# An antibody Fv against a Kocuria UspA domain

Let's begin with the surface our antibody covers: a helical face of a UspA domain-containing protein from Kocuria, together with a neighbouring loop and strand. Every structure and outcome here is a prediction, with no affinity measurement behind it.

Here is the target: MSAPSDQRILVGVDGSEASQEALRLGARLAQALGAPLEAMACAGDPTVLDSDLLIDDEALRAGYRRMLTGTVEAVFGDHVPENLTLTVTNGRPAGRLITESETAQLLVLGRRGRSGLLGSLGSVSNACVAYAHCPVIVVRG

And here is the starting Fv: VH: EVQLLESGGGLVQPGGSLRLSCAASGFAFSIYDMSWVRQAPGKGLEWVSAISARSGTTYYADSVKGRFTISRDNSKNTLYLQMNSLRAEDTAVYYCAKDDGAYDYWGQGTLVTVSS VL: DIQMTQSPSSLSASVGDRVTITCRASQSGGILINWYQQKPGKAPKLLIYAASSLFSGVPSRFSGSGSGTDFTLTISSLQPEDFATYYCQQRISGLVVTFGQGTKVEIK

Structure prediction before any mutation:
């Protein structure tokens, strides 16, 4: 029984360099596996936006989408893969990504290492490694 | 550099049609929503229409709904506005704009004149 | 209907003056307020996005502030190249937006 090639490779994006590297790896894997690629930002992470004026879902989601499009252009320039989908979803990153992993064949994340010890995982990647419903790759930035 | 170049404007009689094009370069066109904004001579900016990057969902100002059709061809990096049943009040410079939460880049505009 | 009200509609100022332009949304929802500058015969240019964020390459004398329904664009020390018309924009829902009527800043 072959792995379903129509299941997505899911990449968590938070605007960090580590998440850029995660997207780069996710794209390479999606191409090799013939799979859809999805770059996902979670609109429950207040550290992504640089404004404290946001008070509703539409404004918050717009800020996250700008971060997401900026990340995609930083990784791919003008040559965005045809199989790439950009998604802004609600919720805190760890919980949302764990839920989304139920329908993904692979979850790719950057490590948020600067807030912790060298070689340690950030809170999101640590939670996803423990609880995701698909294999998880953590990319050192 | 980001570039947007509108074309297809001109003089047309009321009830006529025009098709505007906006050629895009210097950015990943396929991932950005796109919009048309018009400006009548001596007047302010008026939003006309928008189209989403992925879904192709279209949005129209009430003043143009049913008469104008926005579309895009991501393989050609081109945005279109089909304008039918034109009226004198449609006379304006028409700008295309790249939408990244704000209209961060605009074309130079193309003039549409509707006059008998 | 949803409308942005800008004030003043025009103003005269001298180089070096502090200029303040206000924009009021008719509804509090959809608070992504953007500011644009337009010179005669030219396309608009983005100055401020998300009410207070300075767009790349825009001089630091431009700033935006505000919350709820009231938003302000400030030019701390007006320069000769700043004589233009300024527009605020509100994102209403989805990709639907509306513009203010504009504020013309003229040399005194």
């Amino acid at each position: 029984m072959s792995a379903p090639s129509d299941q997505r490779i899911l990449v968590g994006v938070d605007g960090s360099e580590a998440s850029q590297e995660a997207l780069r790896l996710g794209a390479r894997l999606a191409q090799a596996l013939g799979a859809p690629l999805e770059a996902m930002a979670c609109a429950g992470d207040p550290t992504v936006l640089d404004s404290d004026l946001l008070i509703d879902d539409e404004a918050l989601r717009a800020g996250y989408r700008r971060m997401l499009t900026g990340t995609v252009e930083a990784v791919f320039g003008d040559h965005v893969p045809e199989n790439l989908t950009l998604t802004v979803t609600n919720g805190r990153p760890a919980g949302r990504l764990i839920t989304e992993s139920e329908t993904a064949q692979l979850l790719v994340l950057g490590r948020r290492g600067r807030s912790g010890l060298l070689g340690s995982l950030g809170s999101v990647s640590n939670a996803c490694v423990a609880y995701a419903h698909c294999p998880v790759i953590v990319v050192r930035g | 550099e980001v570039q947007l170049l509108e074309s297809g404007g001109g003089l047309v009689q009321p009830g006529g049609s025009l098709r505007l094009s906006c050629a895009a370069s210097g950015f990943a066109f396929s991932i950005y929503d796109m919009s048309w904004v018009r400006q009548a001579p001596g007047k302010g900016l008026e939003w006309v229409s928008a189209i989403s990057a992925r879904s192709g969902t279209t949005y129209y100002a009430d003043s143009v709904k049913g008469r104008f059709t926005i579309s895009r061809d991501n393989s050609k990096n081109t945005l279109y506005l089909q304008m039918n049943s034109l009226r004198a009040e449609d006379t304006a410079v028409y700008y295309c704009a790249k939408d990244d939460g704000a209209y961060d880049y605009w074309g130079q505009g193309t003039l549409v004149t509707v006059s008998s | 209907d949803i409308q942005m009200t800008q004030s003043p509609s025009s103003l005269s100022a001298s180089v070096g003056d502090r200029v303040t332009i206000t924009c009021r949304a008719s509804q509090s929802g959809g608070i992504l307020i953007n500011w644009y500058q337009q010179k005669p015969g030219k396309a608009p240019k983005l100055l401020i996005y998300a009410a207070s964020s300075l767009f790349s390459g825009v001089p630091s004398r431009f700033s935006g502030s505000g919350s709820g329904t009231d938003f302000t664009l400030t030019i701390s020390s007006l320069q000769p190249e700043d004589f233009a018309t300024y527009y605020c924009q509100q994102r209403i829902s989805g990709l639907v937006v509306t513009f203010g009527q504009g504020t013309k800043v003229e040399i005194k």

Numbering runs sequentially along each chain. Binder residues carry VH or VL, and all others belong to the target.

The helical face presents small A59 and A62, then charged R66, followed by T69, V72 and E73. Beside it lie V80 in the loop and L86 in the strand. The light chain meets the alanines, both chains meet R66, and CDR-H1 covers the far end.

## CDR-H1 and the middle of the helix

Round one combines VH Y32M, VH D100E and VL Y49R. Compared with the starting design, this binder shows a large predicted loss of affinity. VH Y32 ordinarily rests on T69 and E73 and hydrogen-bonds to E73, a bond methionine cannot reproduce. VH D100, in CDR-H3, hydrogen-bonds to R66 and T69, and glutamate lengthens its reach. VL Y49, a framework residue, lies against R66, where an arginine might be repelled. The variant cannot be placed reliably, so these remain suspects.

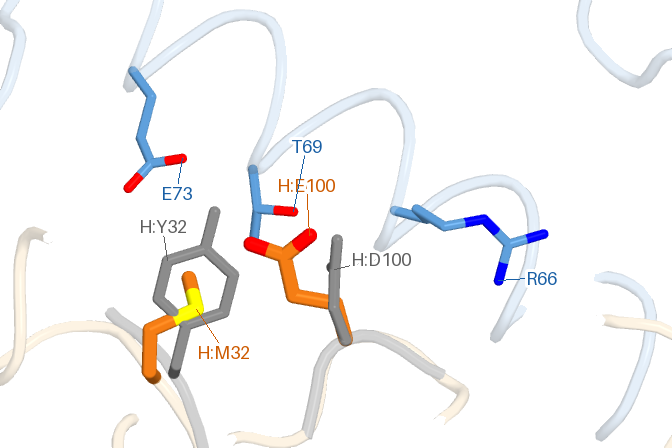
VH D100E and Y32M are overlaid on the earlier pose near R66, T69 and E73, with old side chains gray, new ones orange and target residues blue. These views use one predicted model apiece and draw its polar contacts as dashes; a bond that most other predictions lack is treated as absent in the text.

Round two brings VH G26L, VH Y32E and VL I31R. Where these are made, modelled affinity falls steeply, and no dependable pose emerges. VH G26 only grazes D78, while VL I31 leans on I55. Glutamate at VH 32 would face the like charge of E73, and arginine would put a charge into the hydrophobic I55 contact. Either could contribute.

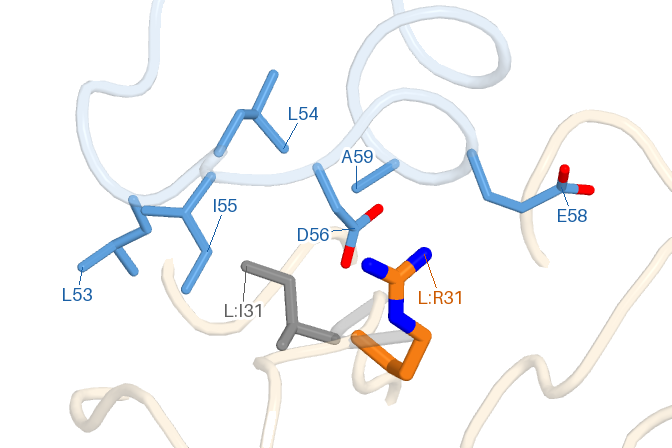
VL I31R is overlaid on the earlier pose near target residues including L53, L54, I55 and D56.

Round three tries VH Y32H, VL G30D and VL Y49K. The computed result is much weaker binding, with the pose unresolved. Histidine may be too short to replace tyrosine's bond to E73. Aspartate adds negative charge where glycine brushed D56, and lysine adds positive charge beside R66. We cannot separate these effects.

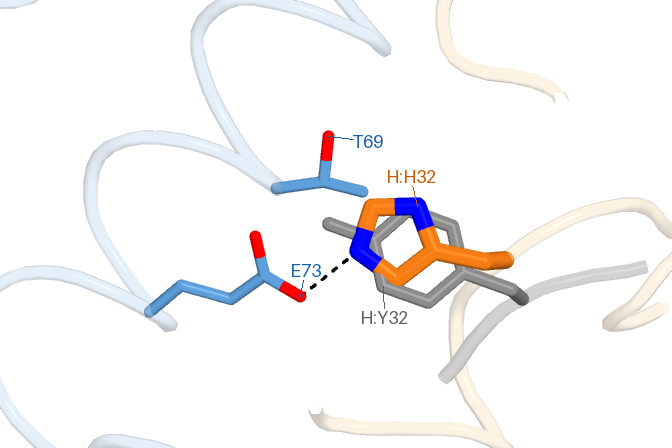
VH Y32H is shown with T69 and E73.

## The light chain and the alanine patch

Round four is VL L32N alone, in CDR-L1. The predicted interaction with the target suffers. Leucine covers A59 and A62, and a smaller, polar amide probably suits those methyl groups less well, although we have no trustworthy pose to check.

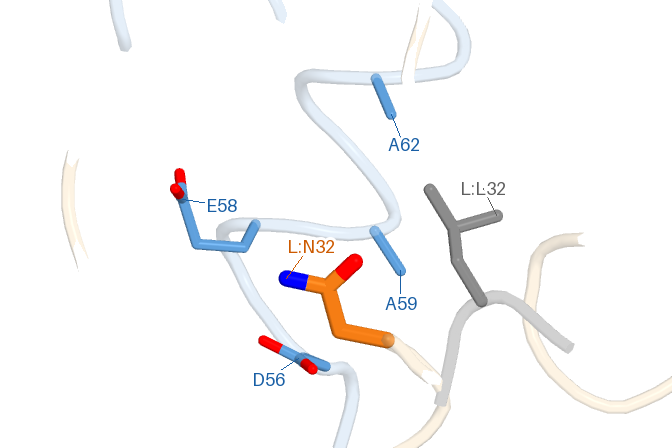
VL L32N is shown with D56, E58, A59 and A62.

Round five joins VH T57S, VL S53F and VL S93K. Note that predicted binding goes down sharply, and the placement becomes uncertain. None of the original residues touches the target consistently, so the contacts offer no explanation.

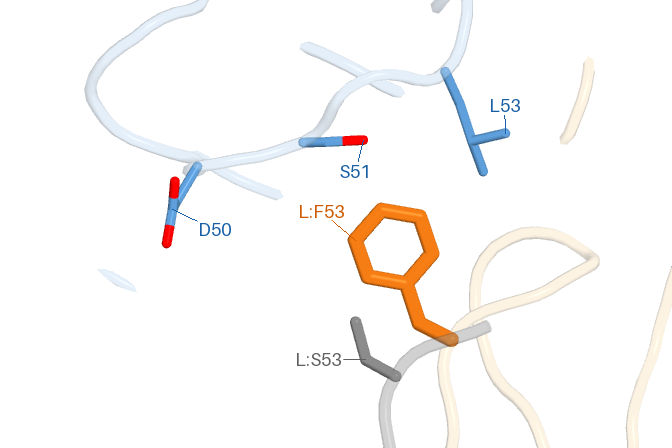
VL S53F is shown with D50, S51 and L53.

Round six makes VL A50N, in CDR-L2. Against the best design so far, still our starting one, it shows a large loss of predicted affinity. The alanine has no stable contact, and the variant has no convincing pose. Perhaps there is too little room for asparagine next to VL Y49.

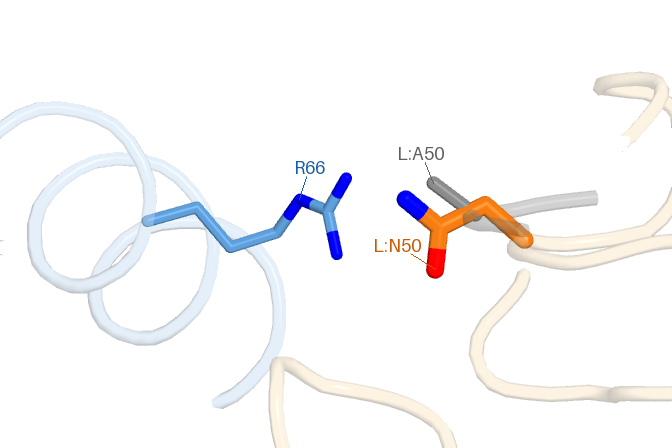
VL A50N is shown with R66.

## CDR-H3 and its neighbours

Round seven combines VH S55G, VH G101A and VL L32N. With these mutations, modelled affinity climbs, and we carry all three forward. The pose shifts. VH 101, which as glycine merely skimmed R66, now sets a methyl group against A62. VL 32 leaves the alanines and meets E58, while VH 55 makes no lasting contact before or after. Elsewhere, VH D104 gains a salt bridge with R66, VH D100 settles against T69, and VL A50 reaches A59.

Remember that VL L32N alone was unfavourable. Its effect may depend on its companions, or they may outweigh its cost. The new alanine contact is an appealing explanation, but the credit belongs to the combination.

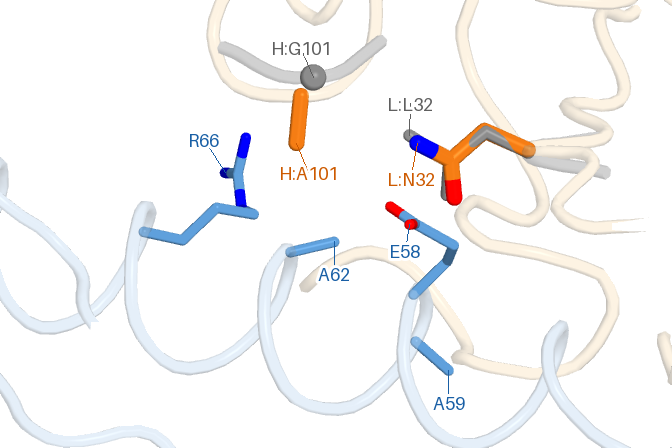
VL L32N and VH G101A are shown near E58, A59, A62 and R66, with the old binder overlaid on the new pose.

Round eight is VH D100G. The calculation gives far weaker binding than the best design so far, with no settled pose. By now the aspartate nestles against R66 and T69, with a backbone hydrogen bond and a salt bridge to R66 and a hydrogen bond to T69. Glycine removes the side chain and may also loosen the loop.

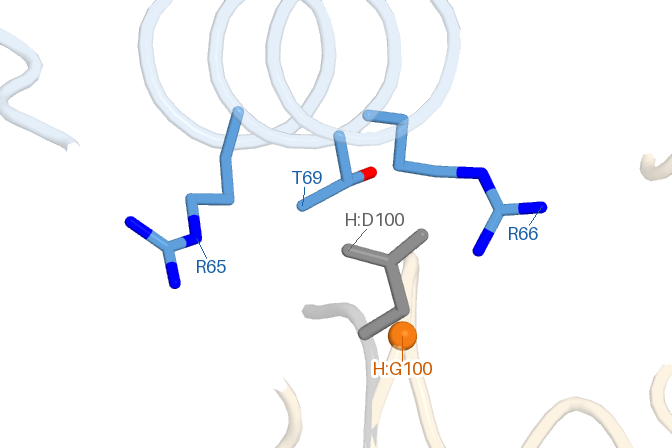
VH D100G is overlaid on the earlier pose near R65, R66 and T69.

## The hydrophobic patch and the surroundings of R66

Round nine tries VH I31T, VL G30S and VL Y49L. The modelled interaction suffers badly, leaving the pose in doubt. VH I31 sits among T69, V72, V80 and L86, a largely hydrophobic patch that threonine would fill less well. Leucine lacks the flat ring that VL Y49 lays against A62 and R66, and VL G30 only brushes E58. The blame could be shared.

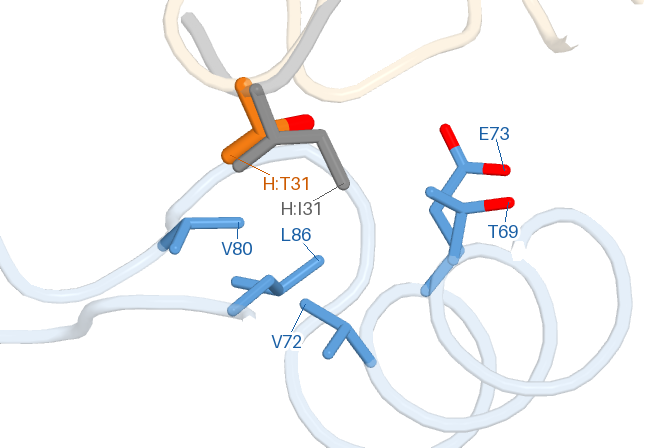
VH I31T is overlaid on the earlier pose near T69, V72, E73, V80 and L86.

Round ten brings VH D100N, VH A101S and VH Y103F. Here predicted binding stays about where it was, and we keep the best design so far. Asparagine gives up the salt bridge and the close packing with T69, yet retains the hydrogen bonds to R66 and T69. Serine still touches A62, and neither ring at VH 103 engages the target steadily. Set beside the glycine result, this suggests that shape and hydrogen bonding at VH 100 matter more than charge, though the companion mutations could mask a cost.

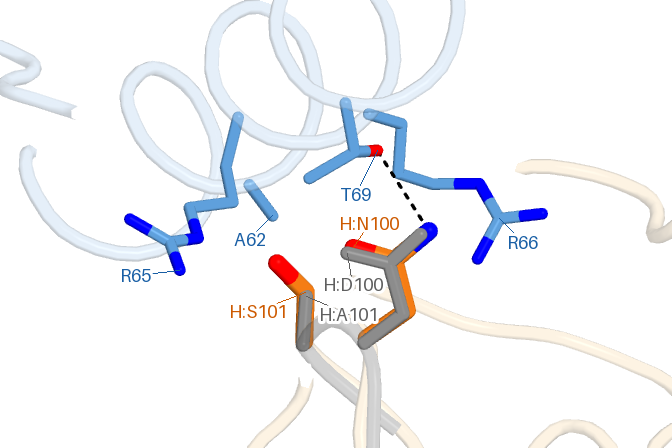
VH D100N and A101S are shown with A62, R65, R66 and T69.

Round eleven is VH I31K alone. Relative to the best design so far, the binder shows a large predicted drop in affinity and cannot be positioned with confidence. Lysine likely loses isoleucine's branched fit and brings a charge among V72, V80 and L86. This time we can assign the loss to one position.

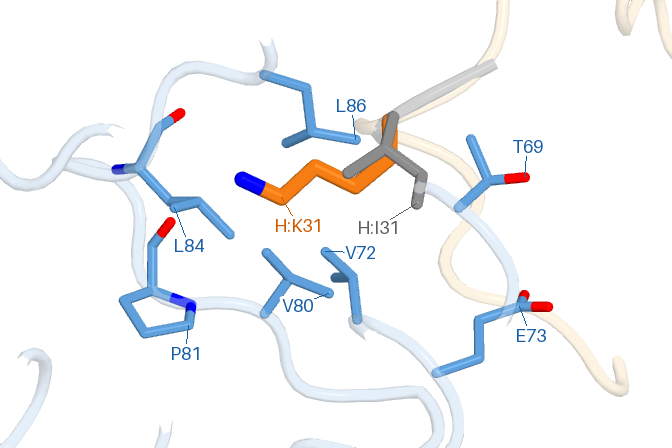
VH I31K is overlaid on the earlier pose near target residues including T69, V72, V80 and L86.

Round twelve makes VL F55Y, in CDR-L2. With this added hydroxyl, computed affinity slips. Both rings lie against R66, but VH D100 loses its packing with T69. That hints at a disturbed fit, although round ten tolerated the same loss, so the explanation is incomplete.

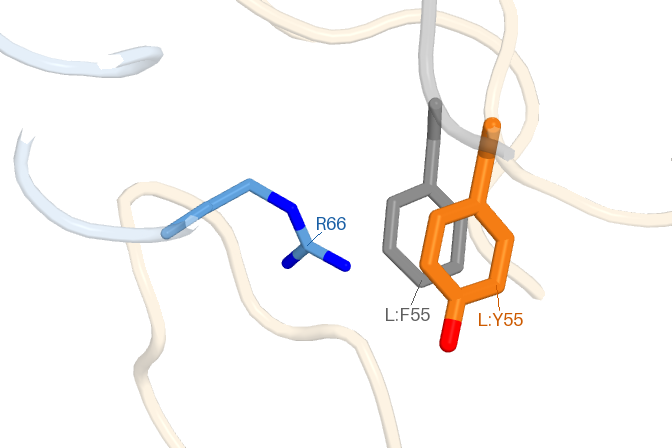
VL F55Y is shown with R66.

## The CDR3 loops and the rim

Round thirteen is VL I92E, in CDR-L3. The computed result is tighter binding, and this becomes the best design so far. Neither isoleucine nor glutamate keeps a contact with the target, so the contacts do not explain the gain. An indirect effect on the loop is possible.

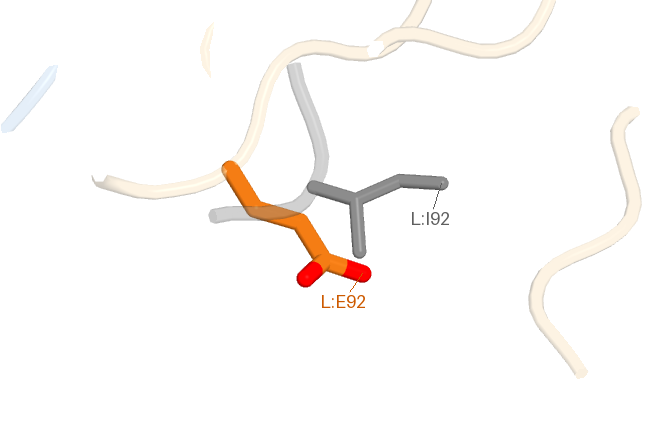
VL I92E is shown with the old binder overlaid on the new pose and no target residue close enough to draw.

Round fourteen combines VH S30T, VH D100W and VL G29F. The predicted interaction suffers greatly, and no credible pose is found. VH S30 just skirts V80, and VL G29 has no regular partner. Tryptophan is the natural suspect, since it replaces aspartate's compact polar group at R66 and T69 with a bulky ring, but it is not tested alone.

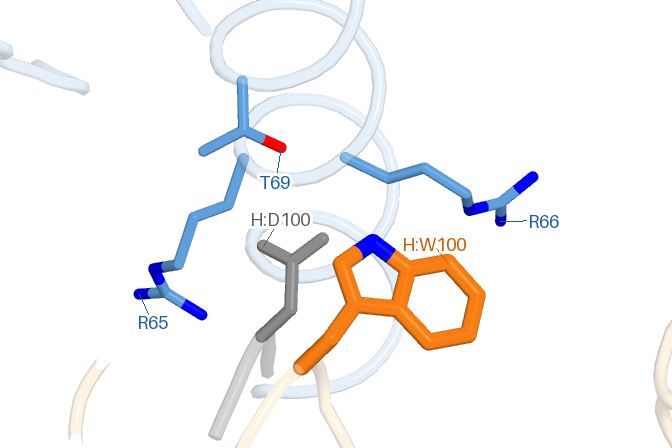
VH D100W is shown with R65, R66 and T69.

## The interface as a whole

The overall best comes from round thirteen and carries VH S55G, VH G101A, VL L32N and VL I92E. It is predicted to bind far better than the start, with moderate confidence in the modelled interface.

Here is its sequence: VH: EVQLLESGGGLVQPGGSLRLSCAASGFAFSIYDMSWVRQAPGKGLEWVSAISARGGTTYYADSVKGRFTISRDNSKNTLYLQMNSLRAEDTAVYYCAKDDAAYDYWGQGTLVTVSS VL: DIQMTQSPSSLSASVGDRVTITCRASQSGGININWYQQKPGKAPKLLIYAASSLFSGVPSRFSGSGSGTDFTLTISSLQPEDFATYYCQQRESGLVVTFGQGTKVEIK

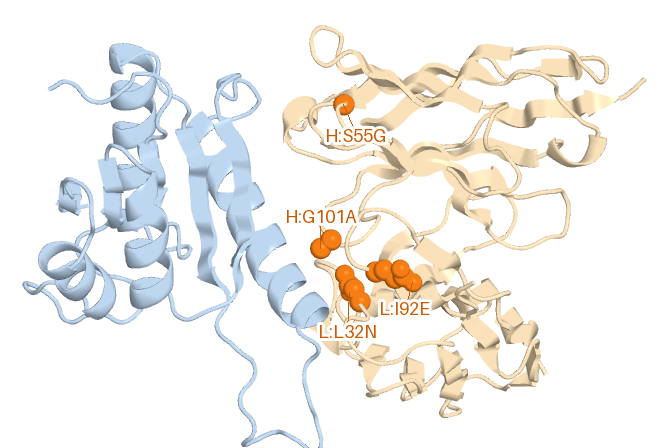
The final complex shows the target in pale blue, the binder in pale orange and side chains changed from the start as orange spheres.

So what does this target want? At the CDR-H1 end, the predictions favor a branched hydrophobe at VH 31 for the patch around V72, V80 and L86. They retain hydrogen bonds to E73 from tyrosine at VH 32 and the backbone of VH A28. Around R66, they favor a compact hydrogen-bonding residue at VH 100, aspartate or perhaps asparagine, with a salt bridge from VH D104 and the rings of VL Y49 and VL F55. Facing A62 and A59, they favor small side chains at VH 101 and VL 50. Glutamate at VL 92 is also preferred, for reasons we cannot see.

The predictions argue against lysine at VH 31, glycine at VH 100, asparagine at VL 50, tyrosine at VL 55, and VL L32N on its own. Replacing either tyrosine at VH 32 or VL 49, or enlarging VH 100, also looks risky, though that evidence comes only from combined mutations.